# Design review: a minibinder for a putative zinc-finger protein

The target was a putative zinc-finger domain-containing protein from Acidobacteriota; the sequence used may be one domain of it.

Target sequence: MLTCKEFLQELNEYLDETIDAGLRKQLETHITECPNCWVIFDTSKKTIQVYKGMEPQSVPKDVEERLMLALQKKMAAKCGKVKT

The starting design was a 94-residue minibinder with four helices: SNIIILWLLVLERALDFLDENLEDEDDEELAEFFEDVIEEADDIFSELKSPAMRLARRTLRNHGMAIVRSLRRGVSARDNARLVRRVRRILLNQ

The site was broad and mostly helical. It ran from the target's N-terminal helix around L8 to D16, across the stretch from N36 to Y51, and through a loop to the C-terminal helix bearing L67, K74 and K78.

All structures and binding outcomes here were predicted by a model, and none should be taken as an experimental result. Each step applied three edits together to the best design so far, called the parent sequence, so explanations of individual edits are inferences. Edits always refer to the binder.

## Step 1: F45K, M53V, R86G

With F45K, M53V and R86G, predicted binding was about unchanged, and the parent sequence was kept. Binder F45 had packed against target V59 and L67, whereas lysine found no steady partner. V53 only grazed target Q57, and G86 gave up arginine's salt bridge to target D16. These contacts appeared dispensable in the starting design.

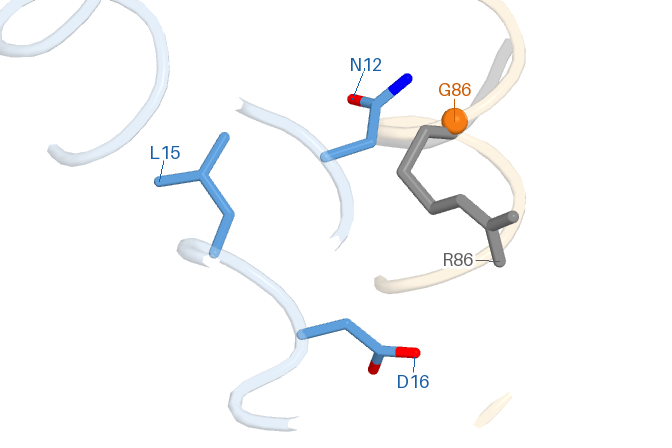
R86G is shown near target N12, L15 and D16, with the old side chain gray, the new one orange and target residues blue. These views use one predicted model apiece and draw its polar contacts as dashes; the text counts only contacts that most of the models share.

## Step 2: I3L, A56E, N80E

I3L, A56E and N80E came out level with the parent sequence in the prediction and were dropped. Binder L3 preserved the backbone hydrogen bond to target Q57, which needs no particular side chain. E56 reached target Q57 as well as M54, while E80 made no lasting contact. Target Y51 exchanged binder N2 and I5 for partners on helix 3.

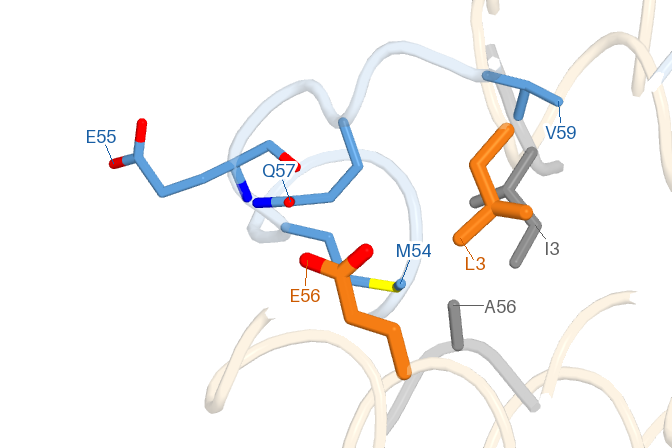
I3L and A56E are shown with target M54, E55, Q57 and V59.

## Step 3: L22W, M53Y, V87K

The model rated L22W, M53Y and V87K about as likely to bind as the parent sequence, which stayed. Binder W22 extended from target K78 to V82, Y53 hydrogen-bonded to the backbone of target S58, and K87 lay along target S44, T47 and I48. Lost packing at the binder's N-terminus may have offset these additions.

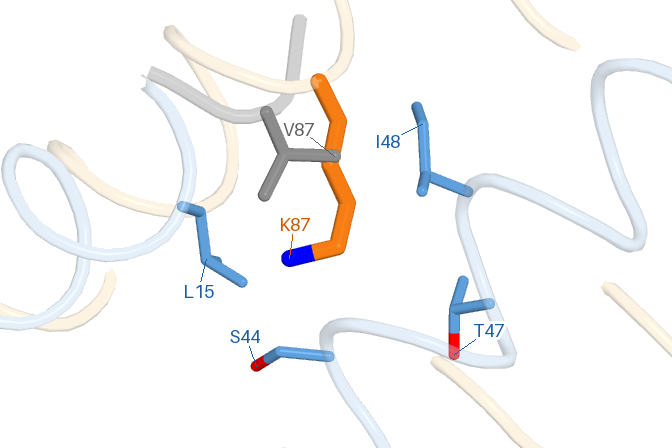
V87K is shown with target L15, S44, T47 and I48.

## Step 4: L8N, R73L, N80W

L8N, R73L and N80W made no clear difference to predicted binding and were not retained. Binder position 8 remained at the fringe of the interface, and L73 rested on target N36 as arginine had. W80 reached target I40, but binder V75 lost target L8, so hydrophobic contact seemed to move more than grow.

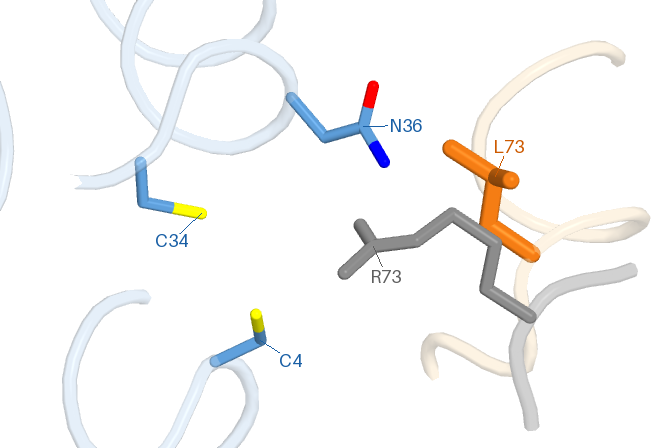
R73L is shown with target C4, C34 and N36.

## Step 5: L8Y, L22F, S70M

L8Y, L22F and S70M came out ahead in the prediction, and all three entered the parent sequence. Binder S70 had only skimmed target L8 and I40; methionine packed against both, and against C4 and C37. A long, flexible, nonpolar side chain plausibly suited that hydrophobic patch.

Binder Y8 packed on and hydrogen-bonded to target T47, which leucine had hardly reached. F22 added target C79 to the existing K78 contact, and binder E25 replaced E29 in the salt bridge to K78. Any of these could have contributed.

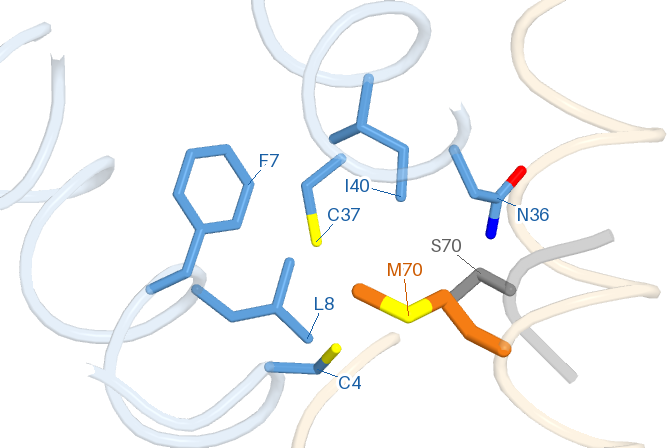
S70M is shown with target C4, F7, L8, N36, C37 and I40.

## Step 6: L6A, F45M, V75M

Predicted binding was weaker with L6A, F45M and V75M, and they were discarded. Binder L6 had covered target V59, E64 and L67, but alanine retained only E64. M45 also lost target L67, while M75 gained packing on target C4 and L8. Since F45K had been tolerated in step 1, the likelier cost was shortening L6, or uncovering L67 from both positions at once.

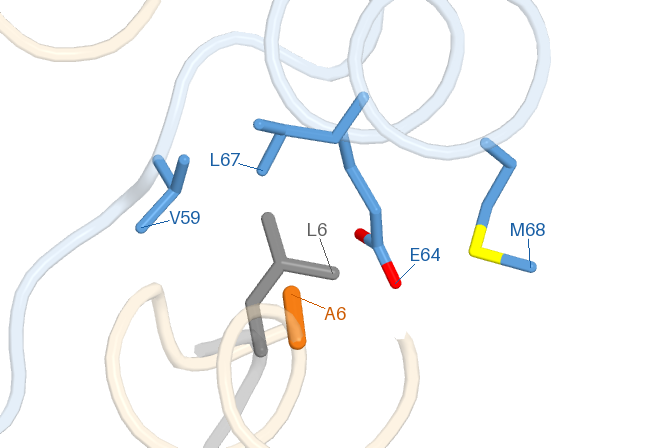
L6A is shown with target V59, E64, L67 and M68.

## Step 7: Y8L, T59A, L83D

Y8L, T59A and L83D left the design less likely to bind, by the model, so the parent sequence stood. Reverting binder Y8 removed its hydrogen bond and packing with target T47, and A59 no longer rested on target T43. D83 traded target L11 for L8, placing a charge against a hydrophobic side chain, where losing water would be expected to cost energy.

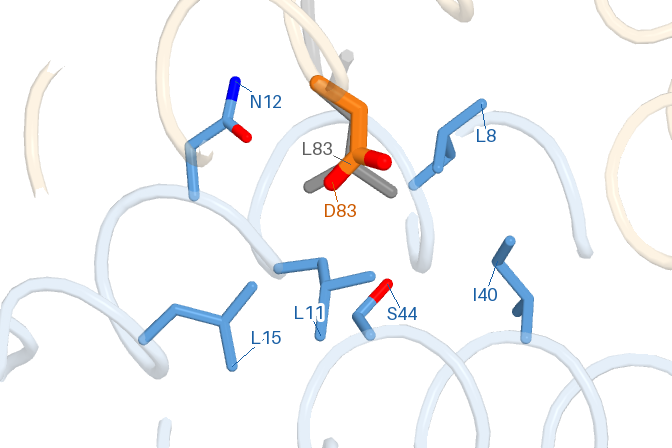
L83D is shown with target L8, L11, N12, L15, I40 and S44.

## Step 8: I5E, A66S, R73Y

The combination of I5E, A66S and R73Y fell behind in the prediction and was set aside. Binder I5 had packed on the ring of target Y51, and glutamate made no steady contact. S66 gained a hydrogen bond to target T43 but lost the backbone bond to N36, while Y73 settled on target C4. Binder N2 also left Y51, although similar losses there had been tolerated in steps 2 and 3.

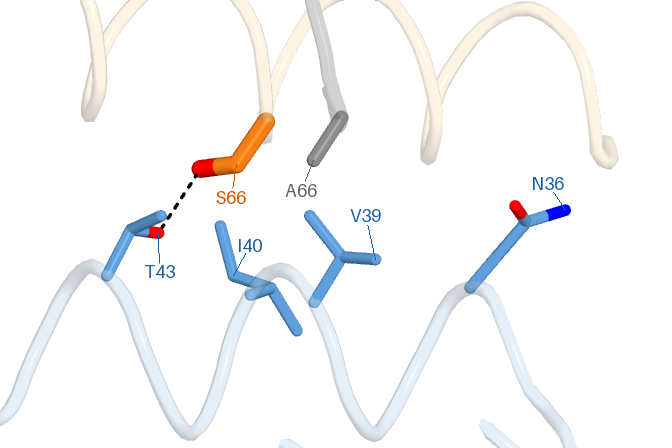
A66S is shown with target N36, V39, I40 and T43.

## Step 9: F17L, A41D, R69V

F17L, A41D and R69V made the design far less likely to bind, by the model, and were rejected. No reliable bound arrangement emerged, so only the old contacts offered clues. Binder F17 had spanned target M75, K78 and C79, and R69 had hydrogen-bonded to target N36, which a valine side chain cannot do. A41 had sat close to target L67, probably a poor setting for aspartate.

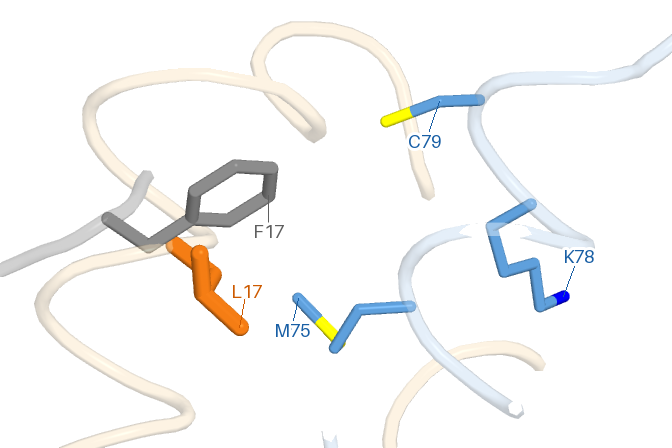
F17L is shown with target M75, K78 and C79.

## Step 10: I5F, E47W, L91K

With I5F, E47W and L91K, predicted binding was much weaker, and the parent sequence remained. The model could not place this binder with confidence. The edits removed the acid that had paired with target R66, put a charge where binder L91 had packed on target I48 and Y51, and enlarged binder I5 beside Y51. Which mattered most was unresolved.

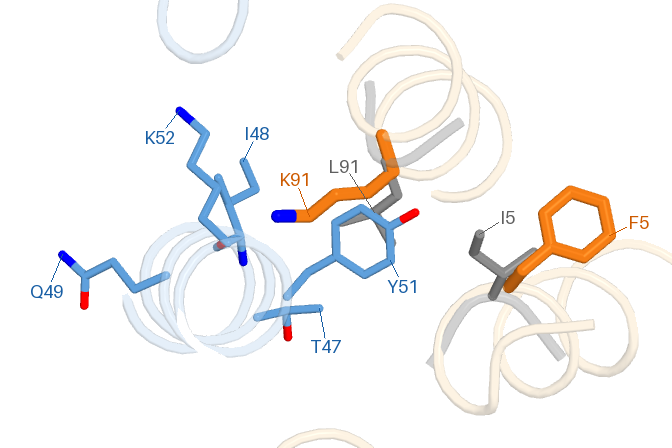
L91K and I5F are shown with target T47, I48, Q49, Y51 and K52.

## Step 11: L83N, R86N, I90R

L83N, R86N and I90R gave stronger predicted binding and were carried forward. Binder R90 kept isoleucine's packing on target L15 and added a salt bridge to D16, a good use of arginine's long stem and charged tip. N86 hydrogen-bonded to target D16 in place of the old salt bridge, and binder R89 also paired with that acid.

Binder N83 left target L11, packed on L8 and hydrogen-bonded to S44. Compared with the aspartate of step 7, a neutral amide may have suited this partly hydrophobic surface better.

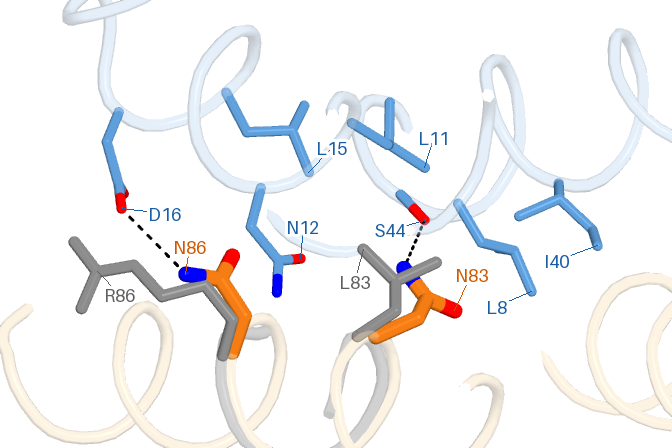
L83N and R86N are shown with target L8, L11, N12, L15, D16, I40 and S44.

## Step 12: F22A, A41Q, A66S

F22A, A41Q and A66S came out far behind in the prediction and were not kept. Alanine at binder position 22 lost target C79 and scarcely reached K78. Q41 pressed a polar side chain against target L67, while S66 retained alanine's contacts. The binder's N-terminus also lost its backbone bond to target V59. Removing the aromatic ring was a plausible cause, though not an isolated one.

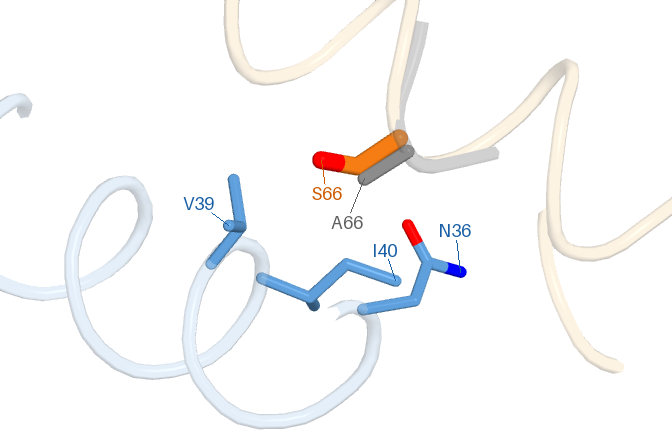
A66S is shown with target N36, V39 and I40.

## Step 13: S1N, E29Q, H63S

Predicted binding was much weaker after S1N, E29Q and H63S, so the parent sequence held. Binder N1 added a hydrogen bond to target E64, and position 29 remained marginal to target K78. The clearest loss was at binder 63: histidine had hydrogen-bonded to target T43 and packed on T43 and S44, whereas the shorter serine only packed on T43. The salt bridge from binder R89 to target D16 also disappeared.

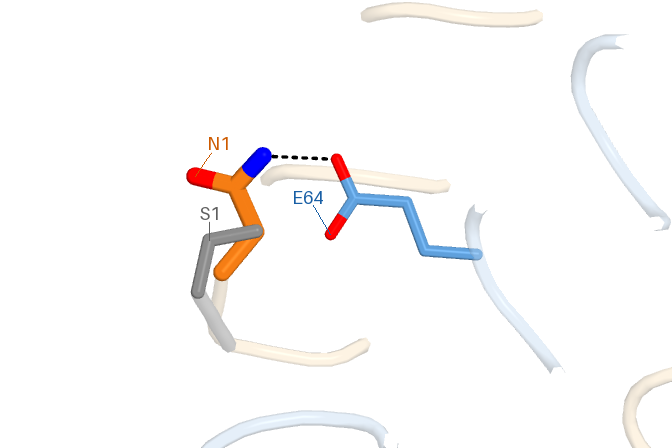
S1N is shown with target E64.

## Step 14: E40D, A52S, N62D

By the model, E40D, A52S and N62D made the design more likely to bind, and it became the parent sequence. The shorter D40 gave up packing on target A70 but formed a salt bridge to K74, while binder D36 lost its own. S52 only brushed target M54, and D62 stayed peripheral to target V39 and T43. These modest shifts did not clearly explain the gain.

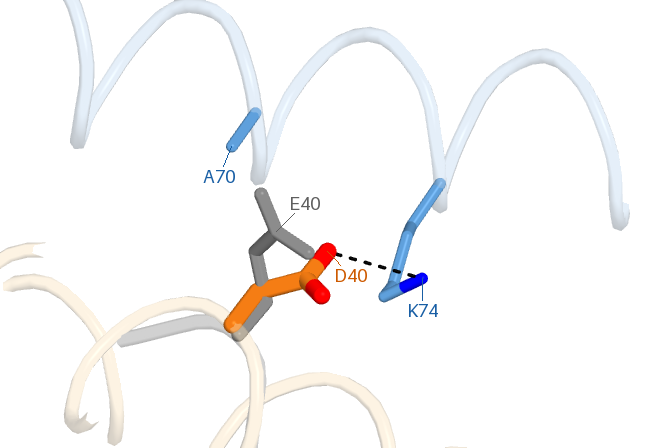
E40D is shown with target A70 and K74.

## Step 15: Y8L, N86R, L91A

Y8L, N86R and L91A put the design far behind in the prediction and were dropped. Binder L8 still packed on target T47, and R86 restored a salt bridge to target D16. A91, however, lost target I48, and binder T59 and H63 lost packing and a hydrogen bond, respectively, at target T43. The regained charge pair apparently could not compensate for a looser fit along that helix.

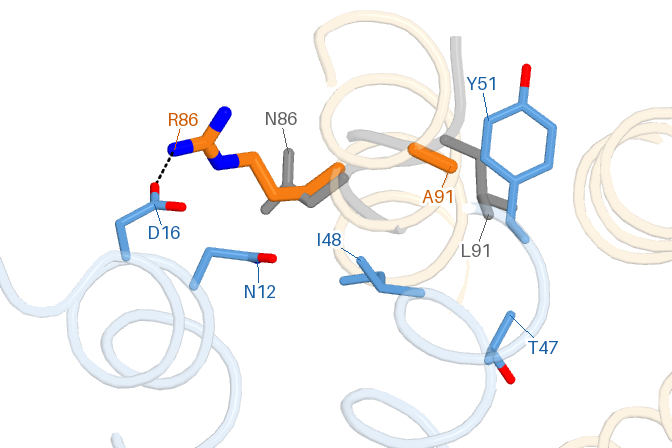
N86R and L91A are shown with target N12, D16, T47, I48 and Y51.

## Step 16: N2F, E25R, A56I

The model found N2F, E25R and A56I much less likely to bind than the parent sequence, which was retained. Binder E25 had formed a salt bridge with target K78; arginine put a like charge beside it, probably causing repulsion. Neither larger hydrophobic residue packed well: F2 left target Y51 and only grazed V59, and I56 barely reached target M54.

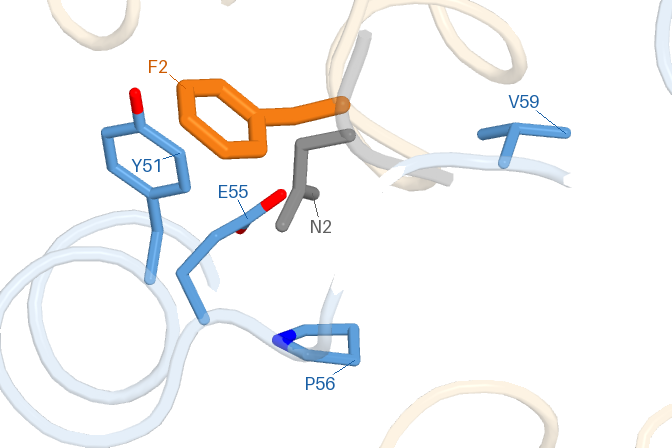
N2F is shown with target Y51, E55, P56 and V59.

## Step 17: F17E, V37M, D40S

F17E, V37M and D40S produced much weaker predicted binding and were discarded. Binder E17 kept target M75 but lost K78 and C79, forming no salt bridge despite the nearby lysine. M37 spread from target L71 to K74 and M75. S40 hydrogen-bonded to target K74, whose salt bridge returned to binder D36. Together with step 9, this suggested that position 17 benefited from a broad aromatic face.

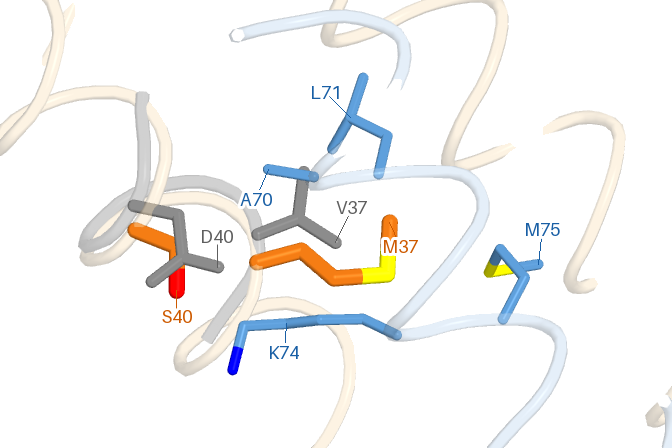
V37M and D40S are shown with target A70, L71, K74 and M75.

## Step 18: F22I, A41L, A66S

With F22I, A41L and A66S, the design came out behind in the prediction, and the parent sequence was kept. Binder I22 held target K78 but lost C79. L41 packed on target L67, and S66 preserved alanine's contacts. The drop was smaller than in step 12, perhaps because isoleucine and leucine suited these surfaces better than alanine and glutamine, although the parent sequences differed.

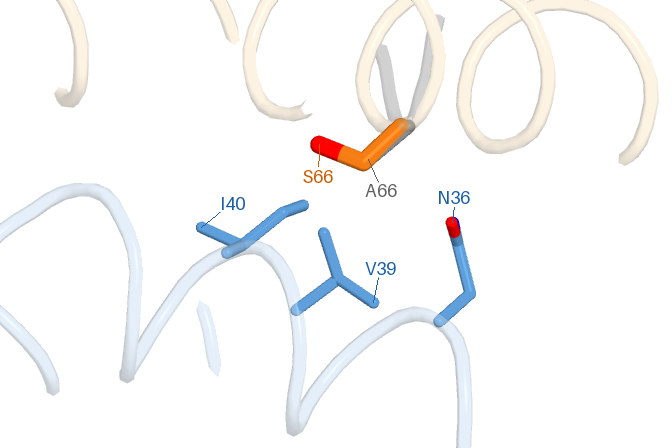
A66S is shown with target N36, V39 and I40.

## The final design

The best design came from step 14 and combined L8Y, L22F, E40D, A52S, N62D, S70M, L83N, R86N and I90R. It came out far ahead of the start in the prediction, with a confidently modelled interface.

Final sequence: SNIIILWYLVLERALDFLDENFEDEDDEELAEFFEDVIEDADDIFSELKSPSMRLARRTLRDHGMAIVRMLRRGVSARDNARNVRNVRRRLLNQ

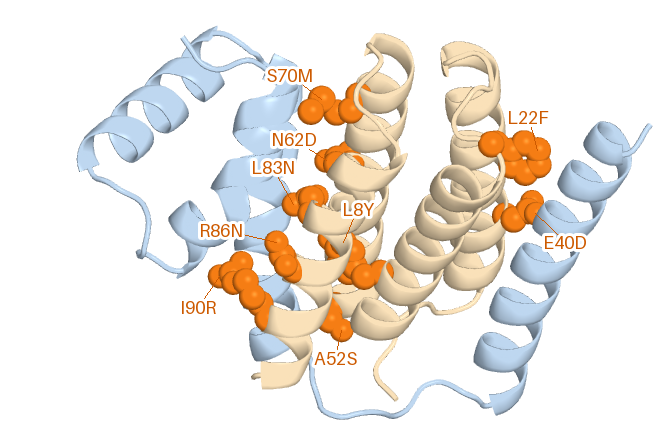
The whole final complex is shown with the target pale blue, the binder pale orange and side chains that differ from the start as orange spheres.

## What the target wants from a binder

Along the target's C-terminal helix, the predictions favored hydrophobic cover flanked by acids. Binder F17 and F22 lay against K78 and C79, L6 covered L67, and E25, D40 and E47 paired with target K78, K74 and R66.

Across the rest of the site, they favored binder M70 on the patch around target L8 and I40, H63 at target T43, Y8 at target T47, and L91 on target I48 and Y51. On binder helix 4, neutral N83 and N86 went well with R90, which reached over target L15 to D16.

Designs fared worse in the model when they shrank these hydrophobic anchors or H63, placed a positive charge beside target K78, or replaced binder A41 or A66. Extra bulk or an added hydrogen bond did not reliably help. Because no edit was tried alone, these preferences are best treated as patterns across combinations.